Q: How can a nanobody grip a mostly helical site where acidic and basic side chains surround a few greasy ones? The target is the transcriptional regulator MntR from Coprothermobacter.

Target: MVEDTAPTQREEDIIEAIYRNPHRDQGVTVSELCKALVLAKPTVSLMVKKLQEKGLVTREPYKKIFLTKQGTEKAKAILRRHEAIKEILIKSGTPEDIAELDACKMEHFLHTETLEALMNSLFDPKEKERHNKKQPI

Starting nanobody: EVQLVESGGGLVQPGGSLRLSCAASGGTLGDYDIGWFRQAPGKEREFVAAILTRYEYPAYADSVKGRFTISADNSKNTAYLQMNSLKPEDTAVYYCAKRSGRNPADWGQGTLVTVSS

Folding the sequences together gives this model.
């Protein structure tokens, strides 16, 4: 059931891009997403339609795109996962620019249990609390 | 940080060709999604073409398919847009964009292409 409503990797890029947009409360356009993601309009429009069918975004009459509450929670989870993996890689000695690229590749393959085990082995409780504080409600 | 500099723009007659270059400094271009957008006066910046690390093939706007070819030369850390069969409608400032991981795209300064008799 959850898997039937889960966004694909390409669709995750869309909801994360909306979430990162500083003006997301006023709505985000397909054109803004194309520019942010370096994608063609038909590609973005199709993904937005699928996200709307999944209940993760809505559209206004003026073609503005908004995250739903469910979409916002999903985007936050994706971002937290990306940043956690990136920080594990940096702690292990990976340069930041490489860690950003590798985290992007890894975030879809790790089970949550694996990520938690890595965090526990590499960070003490105080450092883990710092990561939790970066994840506001 | 990778910096992008576009070049190769200019004045060309309809039916002509130009090759735009996007040189990267401060990083390896082949690790990034790379694309071209264009902006005509009074219009929004629009997608032209991209090479995306997550996709097998380059992507093109319908208006340029068959006429434009995007490529990259990693040995020169440079992406190219070969523009053939140019039309007056192709007149615009052309911008190179790159995207690293989940970061929003970064842009070069643009290079002007004018297609006119």
């Amino acid at each position: 059931m959850v898997e039937d409503t889960a966004p694909t990797q390409r669709e995750e890029d869309i909801i994360e891009a909306i979430y990162r947009n500083p003006h997301r409360d006023q709505g985000v356009t397909v054109s803004e997403l194309c520019k942010a993601l370096v994608l063609a309009k038909p590609t973005v429009s199709l993904m937005v339609k699928k996200l709307q069918e999944k209940g993760l975004v809505t559209r206004e009459p003026y073609k503005k795109i908004f995250l739903t509450k469910q979409g916002t929670e999903k985007a936050k989870a994706i971002l937290r996962r990306h940043e956690a993996i990136k920080e594990i890689l940096i702690k292990s000695g990976t340069p930041e620019d490489i860690a950003e690229l590798d985290a992007c590749k890894m975030e879809h393959f790790l089970h949550t249990e694996t990520l938690e085990a890595l965090m526990n082995s590499l960070f003490d409780p105080k450092e883990k609390e710092r990561h939790n504080k970066k994840q506001p409600i | 940080e990778v910096q992008l500099v576009e070049s190769g723009g200019g004045l060309v007659q309809p039916g002509g060709s130009l090759r735009l270059s996007c040189a990267a400094s401060g990083g390896t271009l082949g690790d990034y999604d790379i694309g071209w957008f264009r902006q005509a006066p009074g219009k929004e910046r629009e997608f032209v073409a991209a090479i995306l690390t997550r996709y097998e093939y380059p992507a093109y706007a319908d208006s340029v398919k068959g006429r434009f070819t995007i490529s990259a030369d990693n040995s020169k850390n440079t992406a190219y847009l070969q523009m053939n069969s140019l039309k007056p409608e192709d007149t615009a400032v052309y911008y190179c964009a790159k995207r690293s991981g989940r970061n929003p795209a970064d842009w070069g300064q643009g290079t002007l292409v004018t297609v006119s008799s």

A: It has to cover nonpolar surface without stranding charges away from water. All structures and outcomes here are computed, not measured. Numbering is sequential along each chain, not by an antibody scheme. Each step changes the nanobody and is compared with the parent, the best design so far.

Q: What comes of alanine 97 to tryptophan with glycine 101 to lysine, both in CDR3?

A: Ala97 grazes the target's Val38, and Gly101 its Glu100, Leu101 and Cys104. The modelled interaction gets much weaker, with no reliable placement of the nanobody. Either larger side chain could crowd the interface.

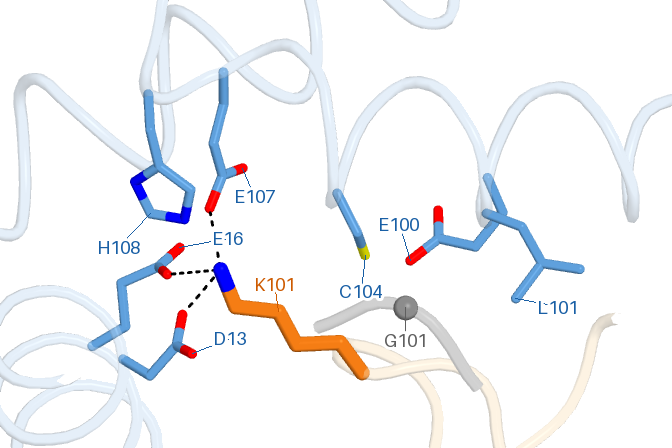
Glycine 101 to lysine near the target's Glu100, Leu101 and Cys104, with the old side chain gray, the new orange and target residues blue. Here and below, any dashes link polar atoms that lie close in one sampled model; the description keeps to bonds found in a majority of the models.

Q: And leucine 52 to tyrosine in CDR2, with alanine 97 to valine?

A: Both old residues brush the target's Val38, and Leu52 also its Leu39. The pair is predicted to boost binding and is carried forward. Tyr52 hydrogen-bonds to Val38's backbone and rests on Leu39, while Val97 and the nanobody's Arg99 pack against Val38. Closer coverage of this loop probably outweighs losses elsewhere, including a salt bridge to the target's Glu12.

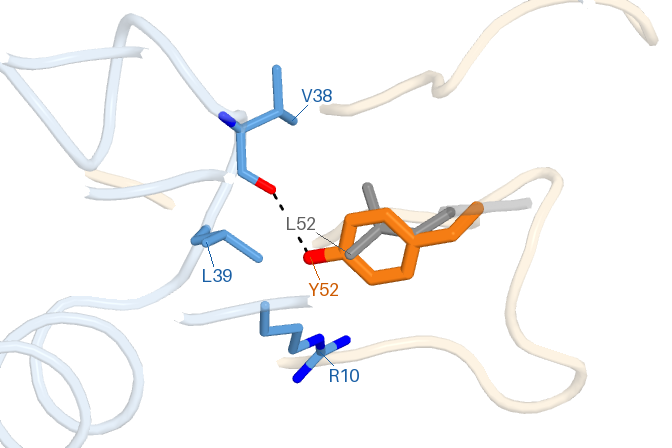
Leucine 52 to tyrosine beside the target's Arg10, Val38 and Leu39.

Q: What about glycine 35 to tyrosine in CDR1, with threonine 53 to aspartate in CDR2?

A: Gly35 skims the target's Val38; Thr53 has no lasting contact. The modelled interaction gets far weaker, and no dependable pose emerges. A ring may not fit at 35, though the new charge could also matter.

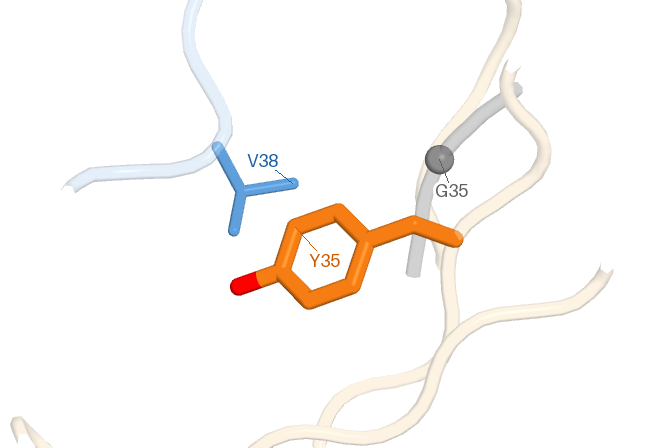
Glycine 35 to tyrosine near the target's Val38.

Q: Glutamate 56 to glycine in CDR2, with proline 104 to serine in CDR3?

A: Neither old residue touches the target consistently. Predicted binding is about level, so the parent stays. The replacements make no steady contact either, and hydrogen bonds lost elsewhere appear to cost little.

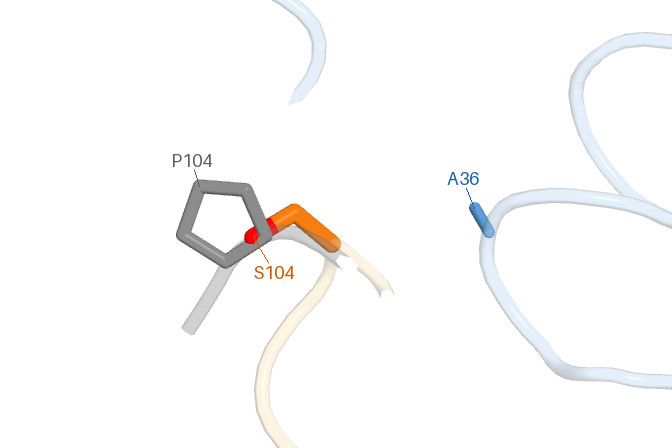
Proline 104 to serine near the target's Ala36.

Q: How does glycine 35 to lysine fare with alanine 50 to tyrosine in CDR2?

A: Both small residues lightly touch the target's Val38. The changes are predicted to diminish binding sharply, leaving the pose uncertain. Their bulk may take up space that Val38 needs.

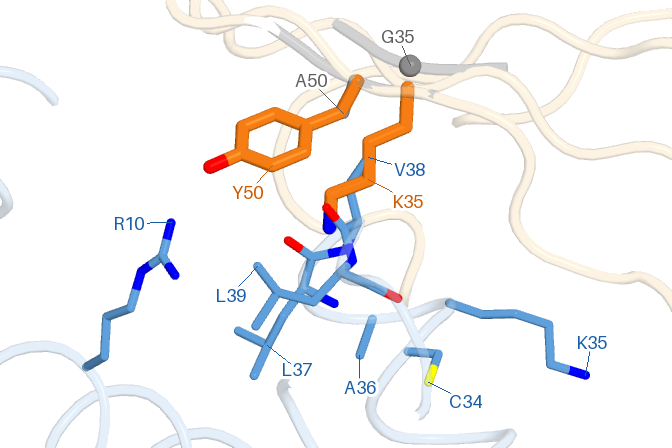
Alanine 50 to tyrosine and glycine 35 to lysine, overlaid on the parent's pose near the target's Cys34 to Leu39.

Q: Valine 97 to isoleucine, with arginine 102 to phenylalanine in CDR3?

A: Val97 packs on the target's Val38. Arg102 lies against its His82 and makes backbone hydrogen bonds to its Arg20 and Glu100. The modelled interaction is essentially unchanged, and the parent stands. Ile97 still meets Val38, while Phe102 keeps the Glu100 bond and covers Glu16, Ala17, Arg20, Leu37 and Cys104. The contacts don't explain why this brings no gain.

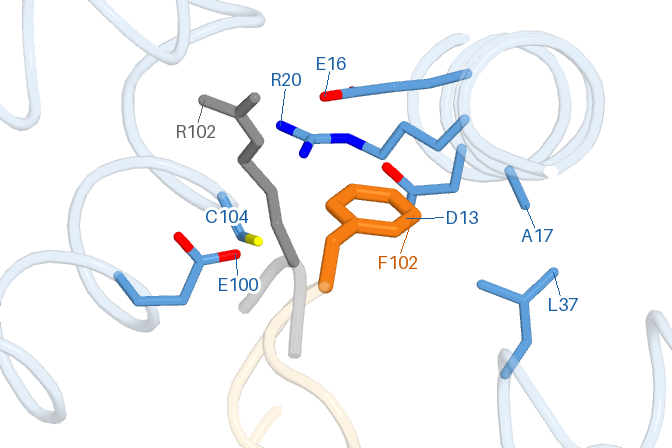
Arginine 102 to phenylalanine among the target's Glu16, Ala17, Arg20, Leu37 and Cys104.

Q: Threonine 53 to glutamine and tyrosine 55 to phenylalanine, both in CDR2?

A: Thr53 has no steady partner; Tyr55 packs against and hydrogen-bonds to the target's Arg10. Predicted binding holds steady, and neither change is kept. Gln53 just reaches the target's Lys105, and Phe55 still rests on Arg10, suggesting the hydroxyl is dispensable.

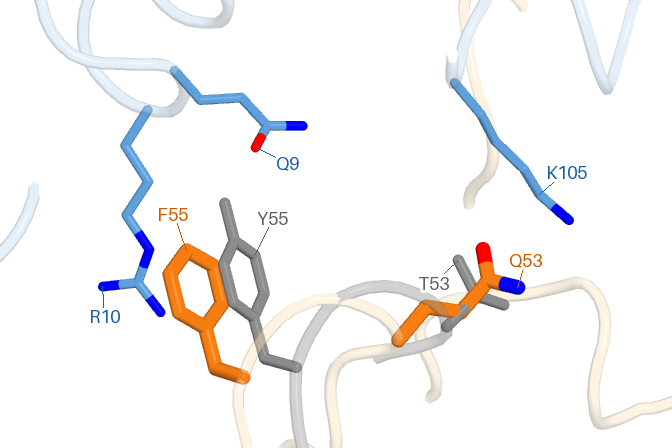
Tyrosine 55 to phenylalanine and threonine 53 to glutamine near the target's Gln9, Arg10 and Lys105.

Q: Arginine 54 to glutamine, with tyrosine 55 to histidine?

A: Arg54 forms a salt bridge with the target's Asp13 and leans on its Lys105; Tyr55 engages Arg10. The modelled interaction is much the same, so the parent remains. Gln54 hydrogen-bonds to the target's Gln9, and His55 preserves both kinds of Arg10 contact. One polar partnership seems able to replace another.

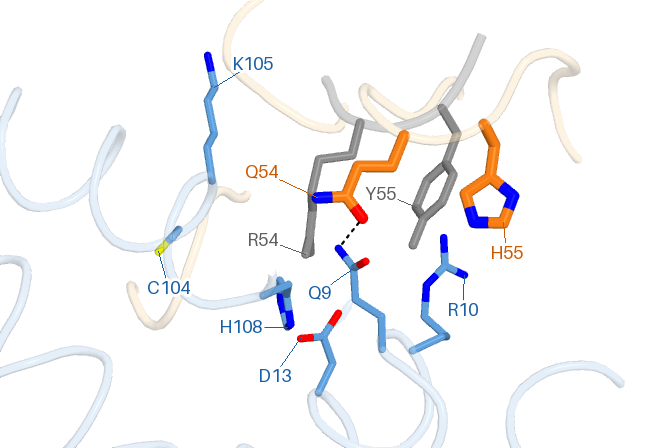
Arginine 54 to glutamine and tyrosine 55 to histidine near the target's Gln9, Arg10 and Asp13.

Q: What does arginine 102 to serine do alone?

A: Arg102 contacts the target's Arg20, His82 and Glu100. Predicted binding hardly moves, and the parent is retained. Ser102 hydrogen-bonds to the target's Glu16 and Arg20, so a positive charge seems unnecessary here.

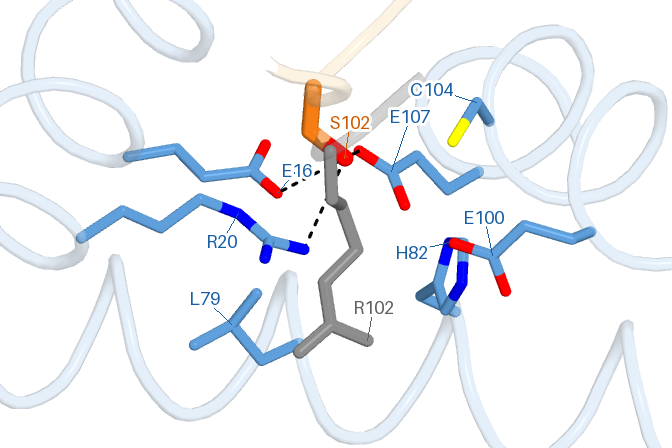
Arginine 102 to serine near the target's Glu16, Arg20 and His82.

Q: And arginine 102 to serine together with arginine 99 to valine in CDR3?

A: Arg102 has those same partners. Arg99 hydrogen-bonds to the backbone of the target's Ala36 and lies across Leu37 and Val38. The modelled interaction gets much weaker, with no trustworthy pose. Since Ser102 alone is tolerated, suspicion falls on Val99, perhaps too short to cover that patch.

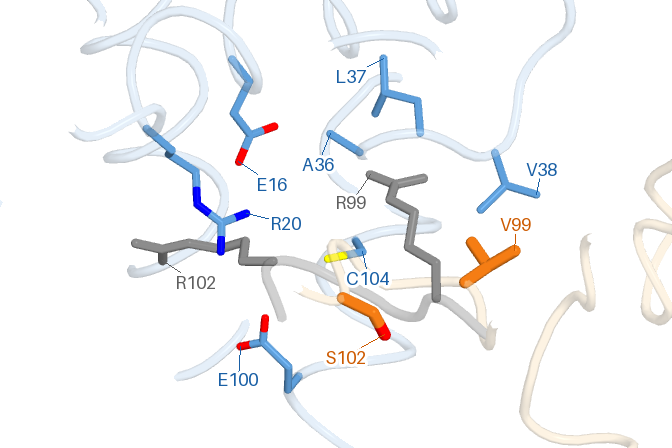
Arginine 102 to serine and arginine 99 to valine, overlaid on the parent's pose near the target's Arg20, Leu37 and Val38.

Q: Aspartate 31 to glycine in CDR1, with arginine 99 to phenylalanine?

A: Asp31 packs on the target's Leu101, and Arg99 spans Ala36 to Val38. This is predicted to diminish binding greatly, and the placement becomes unreliable. Glycine may loosen CDR1, or phenylalanine may sit poorly; their effects can't be separated.

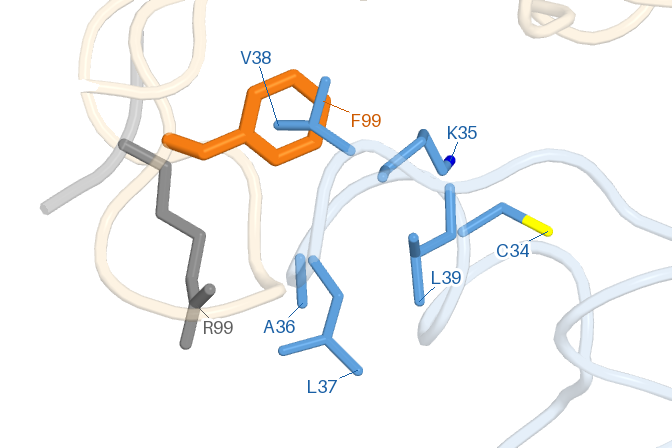
Arginine 99 to phenylalanine, overlaid on the parent's pose near the target's Ala36, Leu37 and Val38.

Q: Aspartate 31 to arginine, with alanine 105 to proline in CDR3?

A: Asp31 meets the target's Leu101, while Ala105 grazes its Lys35 and Ala36. The modelled interaction gets stronger, making this the parent. Arg31 packs on Ile98 as well as Leu101, and Pro105 on Ala36. A longer, positive side chain may suit that acid-flanked patch, and proline may stiffen CDR3.

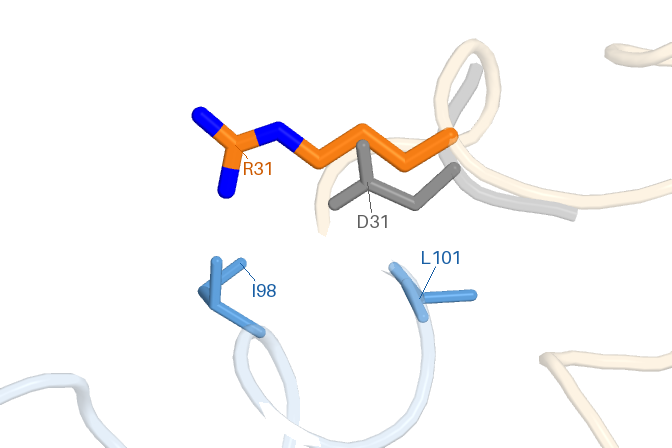
Aspartate 31 to arginine beside the target's Ile98 and Leu101.

Q: Glycine 35 to serine, with asparagine 103 to glutamate in CDR3?

A: Gly35 is just within reach of the target's Val38, and Asn103 rests on its Glu100. The modelled interaction gets far weaker, without a settled pose. Glu103 could repel Glu100, or even serine could be too large at 35.

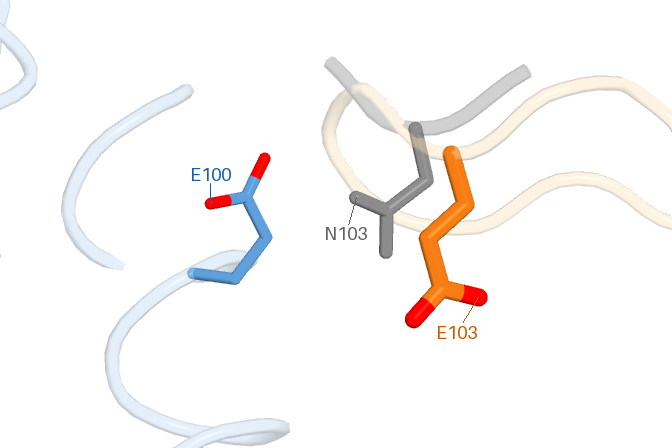
Asparagine 103 to glutamate near the target's Glu100.

Q: Tyrosine 55 to arginine, with arginine 99 to tyrosine?

A: Tyr55 engages the target's Arg10, and Arg99 its Ala36, Leu37 and Val38. Predicted binding stays roughly even, so the parent continues. Arg55 puts a like charge near Arg10, while Tyr99 keeps the Leu37 and Val38 packing. Position 99 can apparently accept a ring.

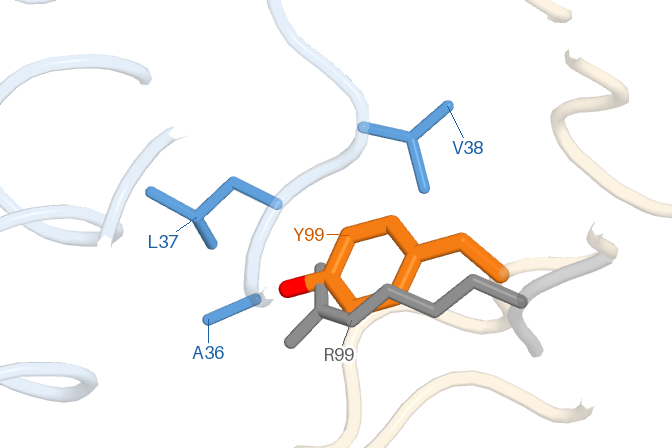
Arginine 99 to tyrosine beside the target's Ala36, Leu37 and Val38.

Q: Glycine 35 to tryptophan, with arginine 102 to tyrosine?

A: Gly35 borders the target's Val38. In this parent, Arg102 forms salt bridges with the target's Glu16 and Glu107, packs on His82 and Cys104, and keeps its backbone bonds. The pair is predicted to diminish binding severely, with no credible pose. Trp35 is the likelier cause, since 102 tolerates phenylalanine.

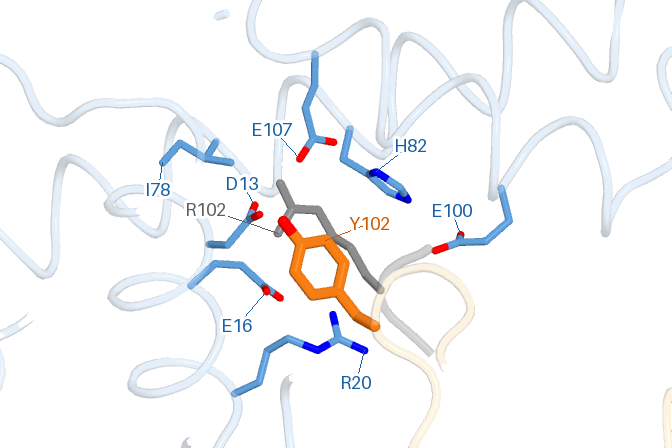
Arginine 102 to tyrosine, overlaid on the parent's pose near the target's Glu16, His82 and Glu107.

Q: Serine 100 to asparagine in CDR3?

A: Ser100 brushes the target's Glu100 and Leu101. The modelled interaction is about as strong as before, and the change is dropped. Asn100 hydrogen-bonds to the backbone of the target's Asp97 and packs on Glu100, but the nanobody's Arg31 loses Leu101, possibly offsetting that.

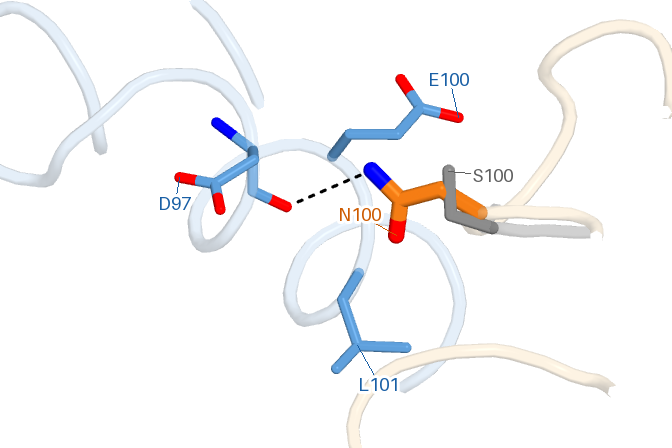
Serine 100 to asparagine near the target's Asp97, Glu100 and Leu101.

Q: Arginine 102 to phenylalanine, by itself?

A: Arg102 holds the salt bridges and other contacts just described. The change is predicted to boost binding and joins the parent. Phe102 packs on the target's Asp13, Glu16, Ala17, Arg20 and Cys104, keeping the backbone bond to Glu100, and the nanobody's Tyr32 gains Leu101. A ring against the carbon portions of these side chains may be worth more than salt bridges. Its earlier neutral result comes with Ile97 and another parent, so context seems to matter.

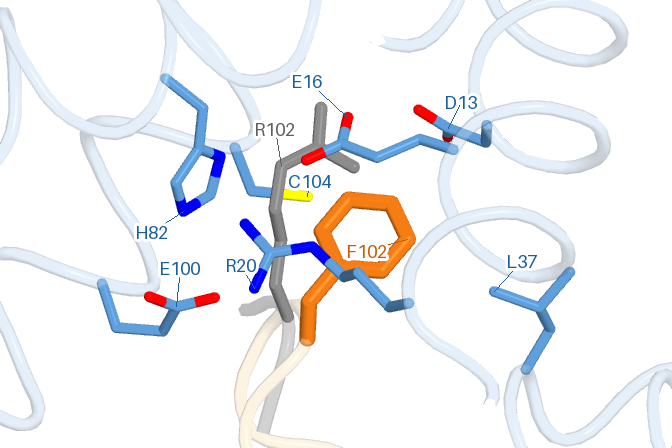
Arginine 102 to phenylalanine among the target's Asp13, Glu16, Arg20 and Cys104.

Q: Arginine 31 to lysine, with serine 100 to asparagine?

A: Arg31 packs on the target's Ile98, and Ser100 skims its Glu100 and Leu101. The modelled interaction gets stronger, and both changes are kept. The new residues touch the target only lightly, so their own contacts don't explain it. The benefit may be indirect: the nanobody's Arg99 regains Val38 and Phe102 reaches Leu37, although Pro105 loses Ala36.

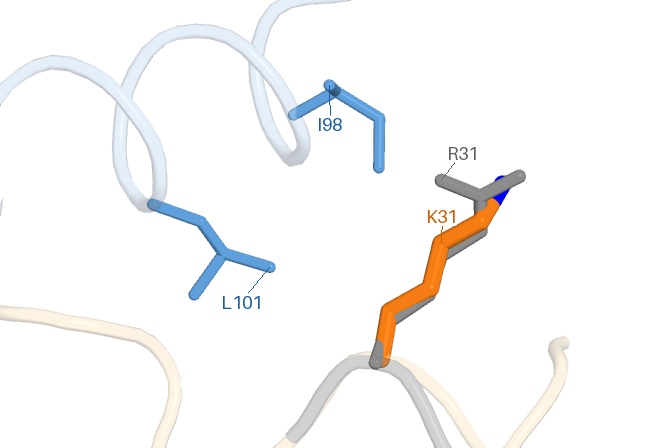
Arginine 31 to lysine near the target's Ile98 and Leu101.

Q: Which design is best overall?

A: That one, with Lys31, Tyr52, Val97, Asn100, Phe102 and Pro105. Its modelled interaction is far stronger than the start's, and its interface is confidently predicted.

Final nanobody: EVQLVESGGGLVQPGGSLRLSCAASGGTLGKYDIGWFRQAPGKEREFVAAIYTRYEYPAYADSVKGRFTISADNSKNTAYLQMNSLKPEDTAVYYCVKRNGFNPPDWGQGTLVTVSS

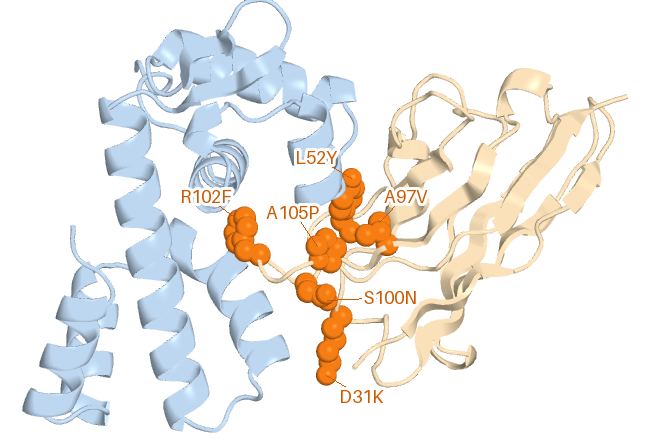
The whole final complex, with the target pale blue, the nanobody pale orange and side chains differing from the start as orange spheres.

Q: What does this target want from a binder?

A: The predictions favor close packing around the target's Leu37 to Ala40. The nanobody supplies it through framework Phe37 and Phe47, a modest aliphatic residue at 97, a long side chain such as arginine or tyrosine at 99, and Tyr52, which also bonds to the loop's backbone. On the helices they favor phenylalanine at 102, with Tyr32 against the target's Leu101 and neutral Asn103 beside its Glu96 and Glu100. Positions 54 and 55 are more permissive.

Avoid replacing Gly35: every variant doing so is predicted to bind far more weakly, though each carries a second change. With similar caution, avoid bulk at 50 and 101, tryptophan at 97, valine at 99 and an acid at 103.